The target was a DUF1840 domain-containing protein from Comamonadaceae. Its site comprised a long helix, the loop that follows it and the start of the next helix.

Target sequence: MLYKFKSKVASDVIMLEPNGRQILALWGRTGEESLRKGILLAADMPVAISALEEAIAKEEAQRAQAALEAQEKGEDTTPTGVSLRQRATPLLDMARRSMAAGKDITWGV

Starting nanobody (VHH): QVQLVESGGGLAQAGGSLRLSCAASGRTDDVDFNAWFRQPPGKEREFVAAGWLRTGATYYADSVKGRFTISRDNAKNTVYLQMNSLKPEDTAVYYCAAITIIDEVTYKFKFYWGQGTQVTVSS

Modelled complex:
Amino acid sequence: MLYKFKSKVASDVIMLEPNGRQILALWGRTGEESLRKGILLAADMPVAISALEEAIAKEEAQRAQAALEAQEKGEDTTPTGVSLRQRATPLLDMARRSMAAGKDITWGV
Amino acid sequence: QVQLVESGGGLAQAGGSLRLSCAASGRTDDVDFNAWFRQPPGKEREFVAAGWLRTGATYYADSVKGRFTISRDNAKNTVYLQMNSLKPEDTAVYYCAAITIIDEVTYKFKFYWGQGTQVTVSS
């Protein structure tokens, strides 16, 4: 199952369902109906962008701390997955463009 | 190269406040985020707070959230840690860090460290 996020001022953003659900949860969408379809209003873009950037910051701080601890032990901490920054960047770009143009983001519609 | 100098440490009473400063010099253009770490007596260095230069995002350890605030003055190339409601458990050497994400694919970090400033909180 894939999520498709749409805005009038950006190309569609497609992501796997688990990744889309993670981001929608950061935007406060936790009910099944709002996870299936919804809208992020242009007026809410600043808060939505901040929530994503804070989640990215959290992951990067945690990875930096882990890297420091591993360096002290001489261990390898090579990550095995795609970072939240990499996964969220296309949607961040869409959100920033949509905010500047006063356009909404939709999914499932 | 980035060089960091901390200041503002010292002795405080429980419930009091201190403001740490971290002045940066050299090439700071490739720094992705600044952070504060601390090393309590007899313990490992632990994360305190971080601030991202491009986005302004912040992240705090649970033990300091709501009491400490990281901030930056771009004109002075200086990072601050405002520490309020201090507790004896906050006693540590505080280190400023500048952190570059070398490669997002490999998730490698380059750390630049200050020499540390002592904070002592008495009851």
């Amino acid at each position: 199952m894939l999520y498709k996020f749409k805005s009038k001022v950006a190309s569609d953003v497609i992501m796997l369902e688990p990744n889309g659900r993670q981001i929608l949860a950061l935007w406060g969408r936790t009910g099944e109906e709002s996870l299936r379809k919804g809208i992020l209003l242009a007026a809410d873009m600043p808060v939505a962008i901040s929530a994503l950037e804070e989640a990215i910051a959290k992951e990067e701080a945690q990875r930096a701390q882990a890297a420091l601890e591993a360096q002290e032990k001489g261990e390898d901490t090579t990550p095995t997955g795609v970072s939240l920054r990499q996964r969220a960047t296309p949607l961040l770009d869409m959100a920033r463009r949509s905010m500047a143009a006063g356009k909404d983001i939709t999914w499932g519609v | 190269q980035v060089q960091l100098v901390e200041s503002g440490g010292g002795l405080a009473q429980a419930g009091g406040s201190l403001r740490l400063s971290c002045a940066a010099s050299g090439r700071t253009d490739d720094v992705d985020f600044n952070a504060w770490f601390r090393q309590p007596p007899g313990k490992e260095r632990e994360f305190v707070a971080a601030g991202w230069l491009r986005t302004g995002a912040t992240y705090y350890a649970d033990s300091v959230k709501g009491r400490f605030t990281i901030s930056r003055d771009n004109a002075k190339n200086t990072v601050y840690l405002q520490m309020n409601s201090l507790k004896p458990e906050d006693t540590a050497v505080y280190y400023c860090a500048a952190i570059t994400i070398i490669d997002e694919v490999t998730y490698k970090f380059k750390f630049y460290w200050g020499q540390g400033t002592q904070v002592t909180v008495s009851s």

Residues are numbered sequentially along each chain, not by an antibody scheme. Every structure and every effect on binding was a computational prediction, not a measurement.

At the start, the binder's Phe33 in CDR1, Trp52, Thr55 and Tyr59 in CDR2, and Ile101, Phe109 and Phe111 in CDR3 lay along the target's long helix, as did framework residues Phe37, Phe47 and Trp113. Glu104 and Tyr107 of CDR3 reached toward the loop and the next helix. Each round edited the working design, the best so far, and was compared with it.

## Round 1: Trp52Leu

Trp52Leu, in CDR2, underperformed the starting design by a wide margin in silico and was dropped. The tryptophan had covered target Ala57, Glu60 and Ala61 and hydrogen-bonded to Glu60, whereas leucine reached only Ala57. Small alanines leave room for a broad ring against a helix, and leucine probably fell short in both reach and hydrogen bonding.

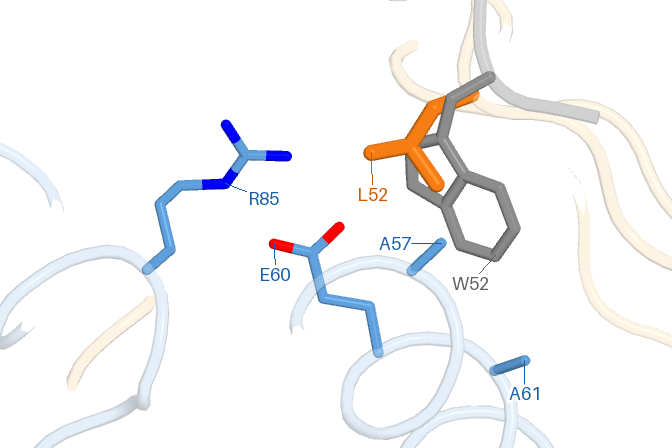
Trp52Leu beside target Ala57, Glu60 and Ala61, with the old side chain gray, the new one orange and target residues blue. The close-ups each come from a single predicted structure, whose polar contacts are dashed; the description keeps to bonds found in a majority of the models.

## Round 2: Glu104Gln + Phe111Trp

The CDR3 pair Glu104Gln + Phe111Trp underperformed heavily in silico and was discarded. Glutamine, being neutral, gave up the salt bridge to target Arg85 and only grazed the surface. The tryptophan kept target Ala64 and added Leu68, but the binder shifted its position. The lost charge, the added bulk or both may have been responsible.

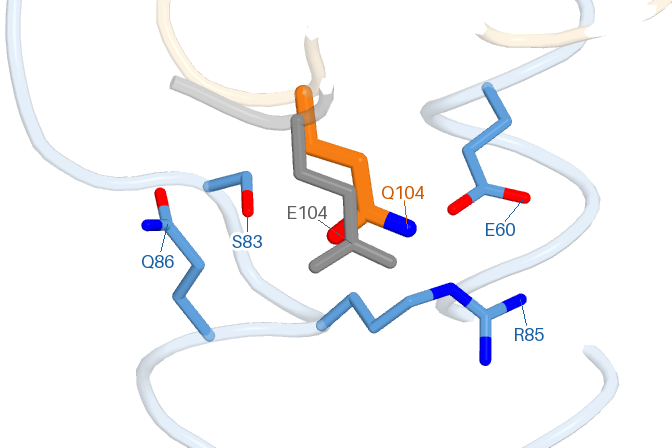
Glu104Gln near target Glu60, Ser83, Arg85 and Gln86.

## Round 3: Ile101Val + Tyr107Lys

With Ile101Val + Tyr107Lys in CDR3, the binder greatly underperformed in silico, and neither edit was kept. Ile101 had rested on target Glu60, while Tyr107 had lain against target Arg63, Pro79 and Ser83 and hydrogen-bonded to the backbone of Gly81 and Ser83. The variant could not be placed reliably. A lysine near Arg63 might be repelled, but its effect was inseparable from that of the shorter valine.

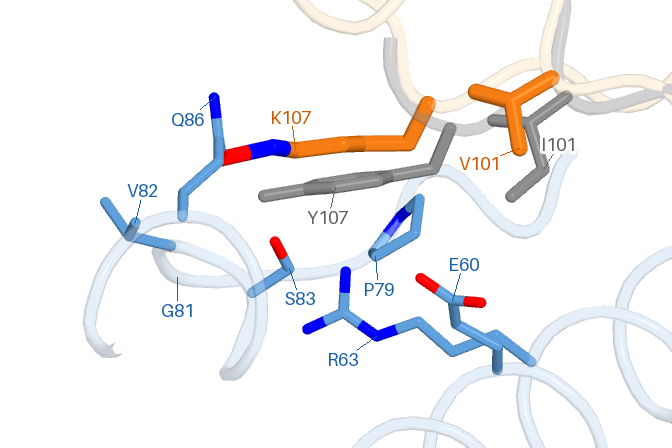
Ile101Val + Tyr107Lys with target Glu60, Arg63, Pro79, Gly81 and Ser83.

## Round 4: Phe109Tyr

Phe109Tyr added only a hydroxyl to CDR3, yet it underperformed severely in silico and was set aside. The ring stayed on target Arg63 and Ala64 but left Ala67. Elsewhere, binder Trp52 lost target Ala61, and binder Phe33 gained target Glu60. A polar group was plausibly hard to accommodate against this alanine-rich patch.

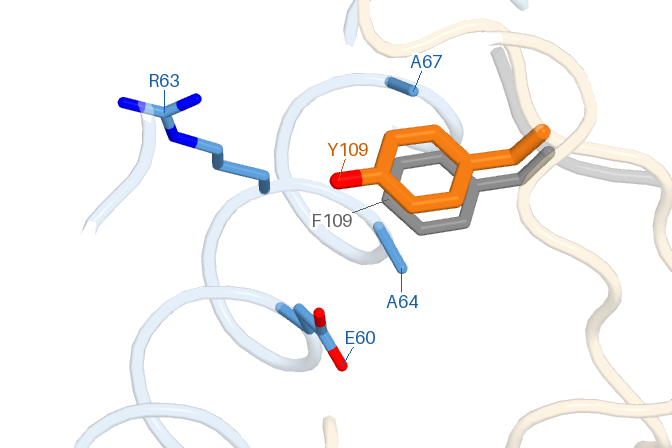
Phe109Tyr beside target Arg63, Ala64 and Ala67.

## Round 5: Val105Thr

Val105Thr, in CDR3, roughly matched the starting design in silico and was not adopted. Valine had merely brushed target Gln86, and the similarly shaped threonine hydrogen-bonded to it. Such a bond may gain little when it only replaces bonds to water.

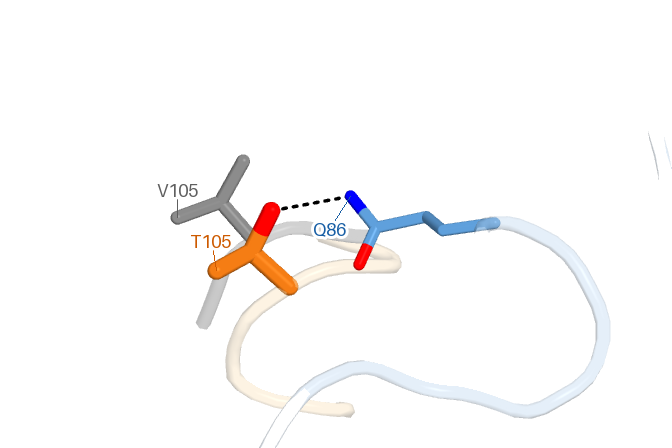
Val105Thr next to target Gln86.

## Round 6: Glu104Ile + Val105Thr

Glu104Ile + Val105Thr outperformed the starting design in silico and became the working design. Isoleucine traded the salt bridge with target Arg85 for packing against Glu60, Arg63 and Ser83. Where valine had skimmed target Gln86, Thr105 made a backbone-to-backbone hydrogen bond with target Thr80. Binder Tyr107 exchanged its packing on target Ser83 for Thr77.

The carbon stems of glutamate and arginine can support a nonpolar neighbour, which may explain the gain. Since Val105Thr alone had changed little, the isoleucine appeared decisive, though it may have needed the threonine beside it.

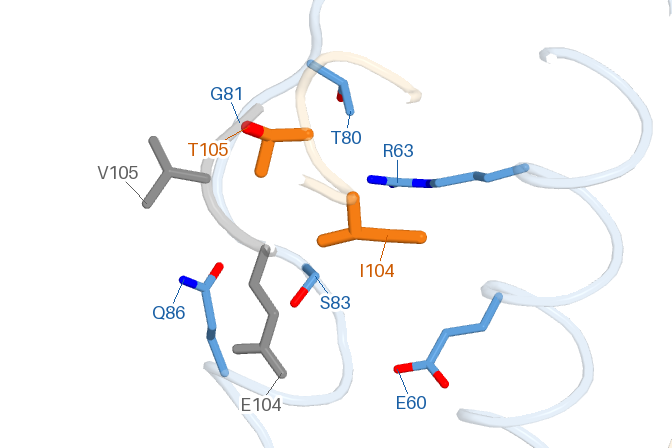
Glu104Ile + Val105Thr with target Glu60, Arg63, Thr80 and Ser83, the old binder laid onto the new pose.

## Round 7: Tyr59Thr

In CDR2, Tyr59Thr ran about level with the working design in silico and was not retained. Tyrosine had touched target Lys58 and Ala61, and threonine kept only Lys58. Meanwhile CDR3 gained hydrogen bonds to target Arg63 and Thr80 and packing on Gly81, perhaps offsetting the loss. The ring itself seemed dispensable.

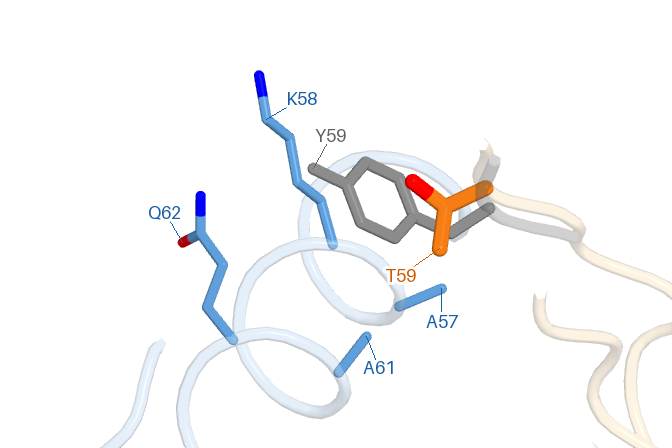
Tyr59Thr near target Lys58 and Ala61.

## Round 8: Tyr59Phe

Tyr59Phe underperformed drastically in silico, so tyrosine stayed. In place of the packing on target Lys58 and Ala61, no dependable arrangement emerged. Tyrosine and threonine share a hydroxyl that phenylalanine lacks, suggesting that polarity mattered here. Neither showed a hydrogen bond to the target, however, so the contacts left this result unexplained.

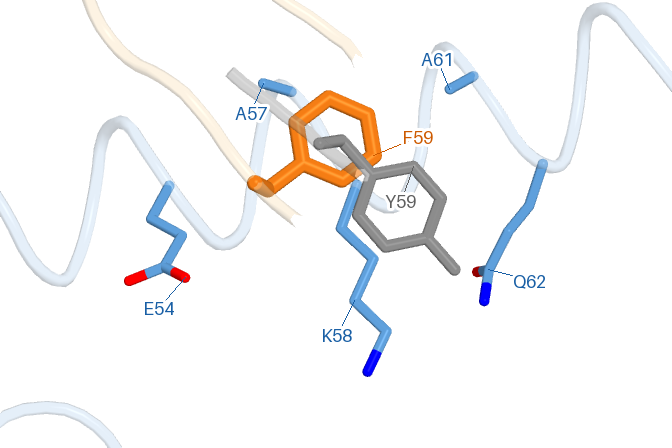
Tyr59Phe with target Glu54, Lys58 and Ala61.

## Round 9: Thr106Glu + Phe109Tyr

Together, the CDR3 edits Thr106Glu + Phe109Tyr strongly underperformed in silico and were rejected. Thr106 had made a backbone hydrogen bond to target Thr77, and Phe109 had covered target Arg63, Ala64 and Ala67. The new complex was too uncertain to interpret. Phe109Tyr had already been costly alone and may have sufficed here, leaving the glutamate's effect unknown.

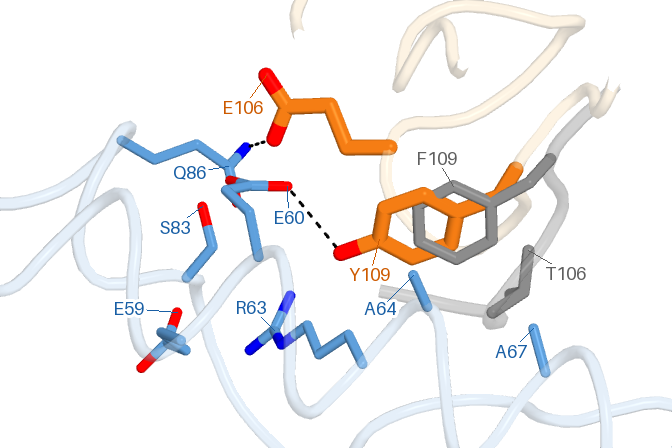
Thr106Glu + Phe109Tyr near target Arg63, Ala64, Ala67 and Ser83.

## Round 10: Ala57Tyr + Ile104Met

Ala57Tyr + Ile104Met underperformed in silico, and the working design stood. In CDR2, the binder's alanine had touched target Glu53; tyrosine extended this to Ser50 and Glu54, with a hydrogen bond to Ser50. Binder Thr55, however, lost target Glu53, and methionine surrendered the isoleucine's packing, only skimming target Ser83. These losses may have outweighed the new contacts, though neither edit was tested alone.

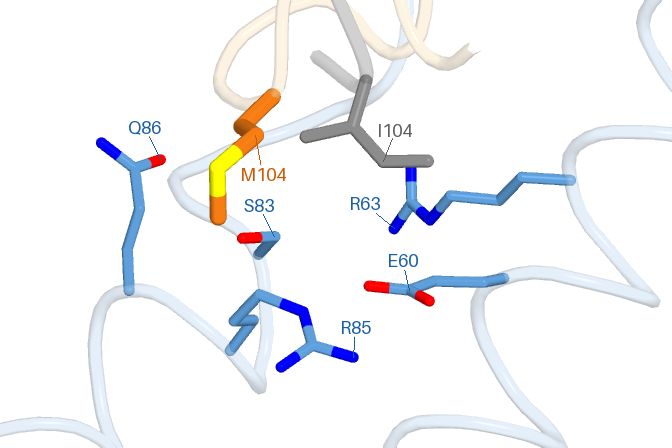
Ile104Met beside target Glu60, Arg63 and Ser83.

## Round 11: Phe111Ile

A binder carrying Phe111Ile in CDR3 underperformed by a large margin in silico and was abandoned. Phenylalanine had lain on target Ala64, while the isoleucine variant found no convincing placement. Hydrophobicity alone was apparently insufficient, perhaps because a short, branched chain cannot cover the helix as a flat ring does.

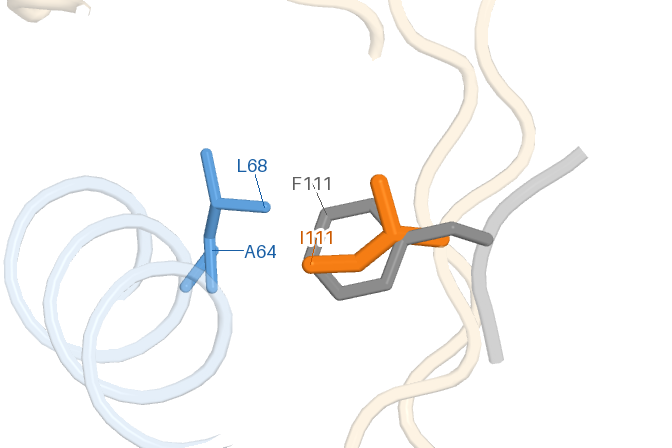
Phe111Ile with target Ala64 and Leu68.

## Round 12: Phe33Tyr + Thr105Ser

Phe33Tyr + Thr105Ser, spanning CDR1 and CDR3, underperformed sharply in silico and was not carried forward. Phe33 had packed against target Ala64, and the Thr105 backbone had bonded to target Thr80. No trustworthy complex was predicted. Serine retains the same backbone groups, so a new hydroxyl near Ala64 was a plausible cause, but the pairing prevented a firm assignment.

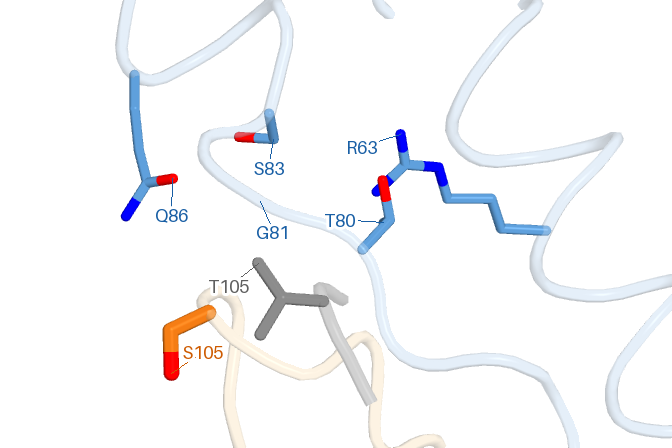
Thr105Ser near target Thr80, Gly81 and Gln86, the variant laid onto the earlier design's pose.

## Round 13: Thr105His

Thr105His performed about on a par with the working design in silico, and threonine remained. The backbone bond to target Thr80 gave way to a hydrogen bond with target Gln86. As in round 5, this CDR3 position seemed tolerant of different side chains.

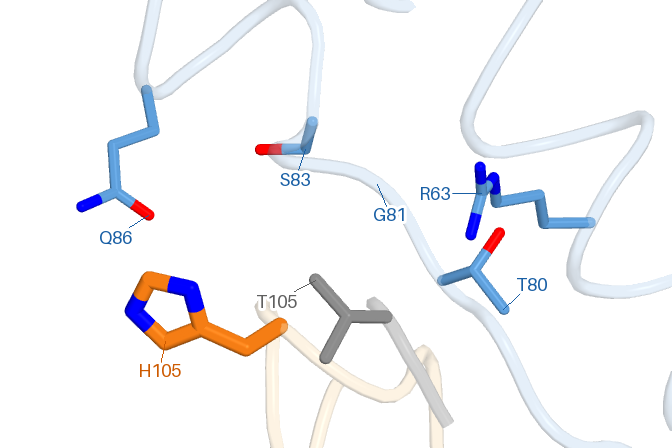
Thr105His beside target Thr80, Gly81 and Gln86.

## Round 14: Tyr107Leu

Tyr107Leu, in CDR3, outperformed the working design in silico and was incorporated into it. Tyrosine had packed against target Arg63, Ala66 and Thr77; leucine met Arg63, Thr77 and Thr80. Binder Ile104 gained a backbone hydrogen bond to target Arg63, and binder Thr105 gained packing and a backbone-to-backbone bond with target Gly81. The smaller side chain probably let CDR3 settle more closely against the target's loop.

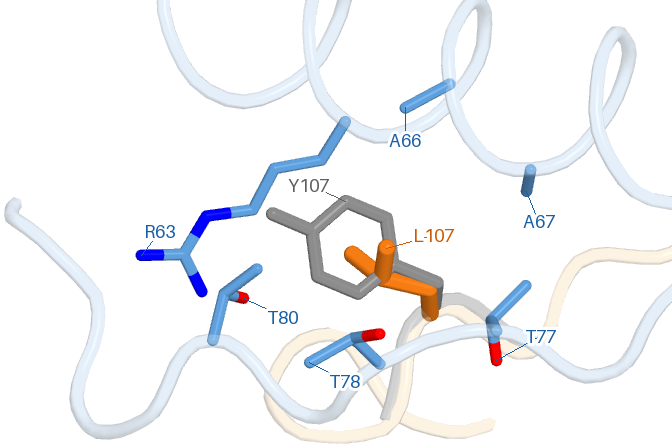
Tyr107Leu among target Arg63, Ala66, Thr77 and Thr80.

## Round 15: Ile101Arg + Ile104Gln

In silico, Ile101Arg + Ile104Gln greatly underperformed, so both CDR3 isoleucines were kept. Both had packed against target Glu60, and Ile104 also against target Arg63 and Ser83. Neither replacement held a lasting contact, and binder Thr105 lost target Thr80 and Gly81. Gains along the helix by binder Phe33, Arg45 and Phe47 did not compensate. The flexible polar chains may have favored water over this surface.

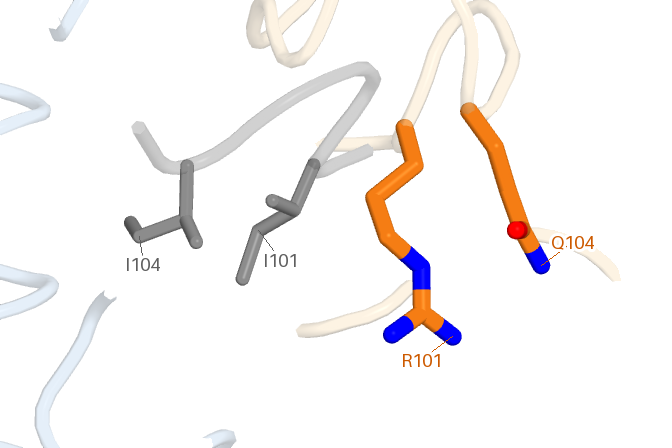
Ile101Arg + Ile104Gln, the old binder laid onto the new pose, with no target residue near enough to draw.

## Round 16: Ile104Pro + Leu107Tyr

Ile104Pro + Leu107Tyr underperformed heavily in silico and was discarded. Proline lost the isoleucine's packing and its backbone bond to target Arg63, only grazing Ser83 and Gln86. Tyrosine left target Thr77 and Thr80, lying against Glu59, Glu60, Arg63 and Ser83 with a hydrogen bond to Glu59. Binder Thr105 again lost the target's loop. Proline's constrained backbone may have reshaped CDR3, compounding the reversal of round 14.

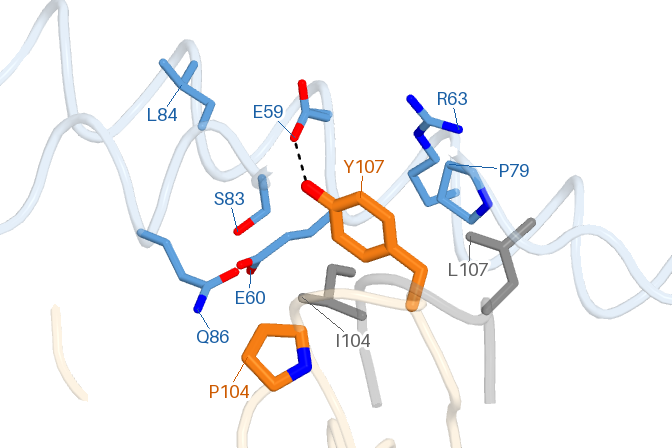
Ile104Pro + Leu107Tyr with target Glu59, Glu60, Arg63 and Ser83.

## The resulting design

The best design came from round 14 and carried Glu104Ile + Val105Thr + Tyr107Leu. It far outperformed the start in silico, with a confidently predicted interface.

Final sequence: QVQLVESGGGLAQAGGSLRLSCAASGRTDDVDFNAWFRQPPGKEREFVAAGWLRTGATYYADSVKGRFTISRDNAKNTVYLQMNSLKPEDTAVYYCAAITIIDITTLKFKFYWGQGTQVTVSS

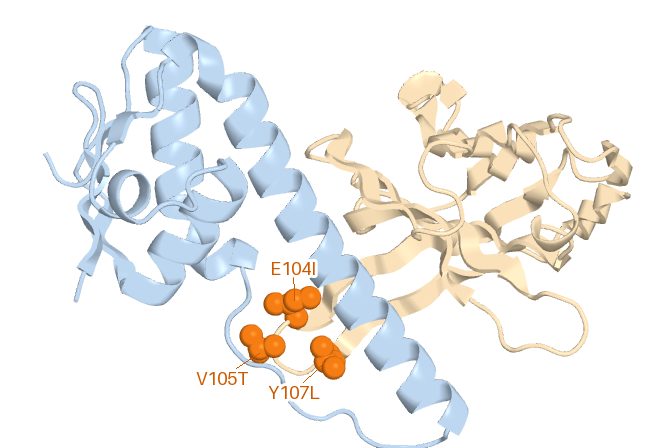
The final complex, with the target pale blue, the binder pale orange and side chains that differ from the start as orange spheres.

Along the target's long helix, the predictions favored aromatic cover: binder Trp52 over target Ala57, Glu60 and Ala61, and binder Phe109 and Phe111 across target Arg63, Ala64, Ala67 and Leu68. Framework Phe37, Phe47 and Trp113 extended this surface, and binder Arg45 formed a salt bridge with target Glu72, though none of these framework residues was varied.

Between helix and loop, they favored aliphatic CDR3 side chains, namely Ile101, Ile104 and Leu107, with backbone hydrogen bonds from binder positions 104 to 106 to target Arg63, Thr77, Thr80 and Gly81. Binder position 105 allowed some variety, and position 59 accepted tyrosine or threonine.

The predictions disfavored leucine at binder position 52, phenylalanine at 59, tyrosine at 109 and isoleucine at 111. Glutamine, methionine or proline at 104, valine or arginine at 101, and lysine at 107 also warranted caution, although each was tried only alongside another edit.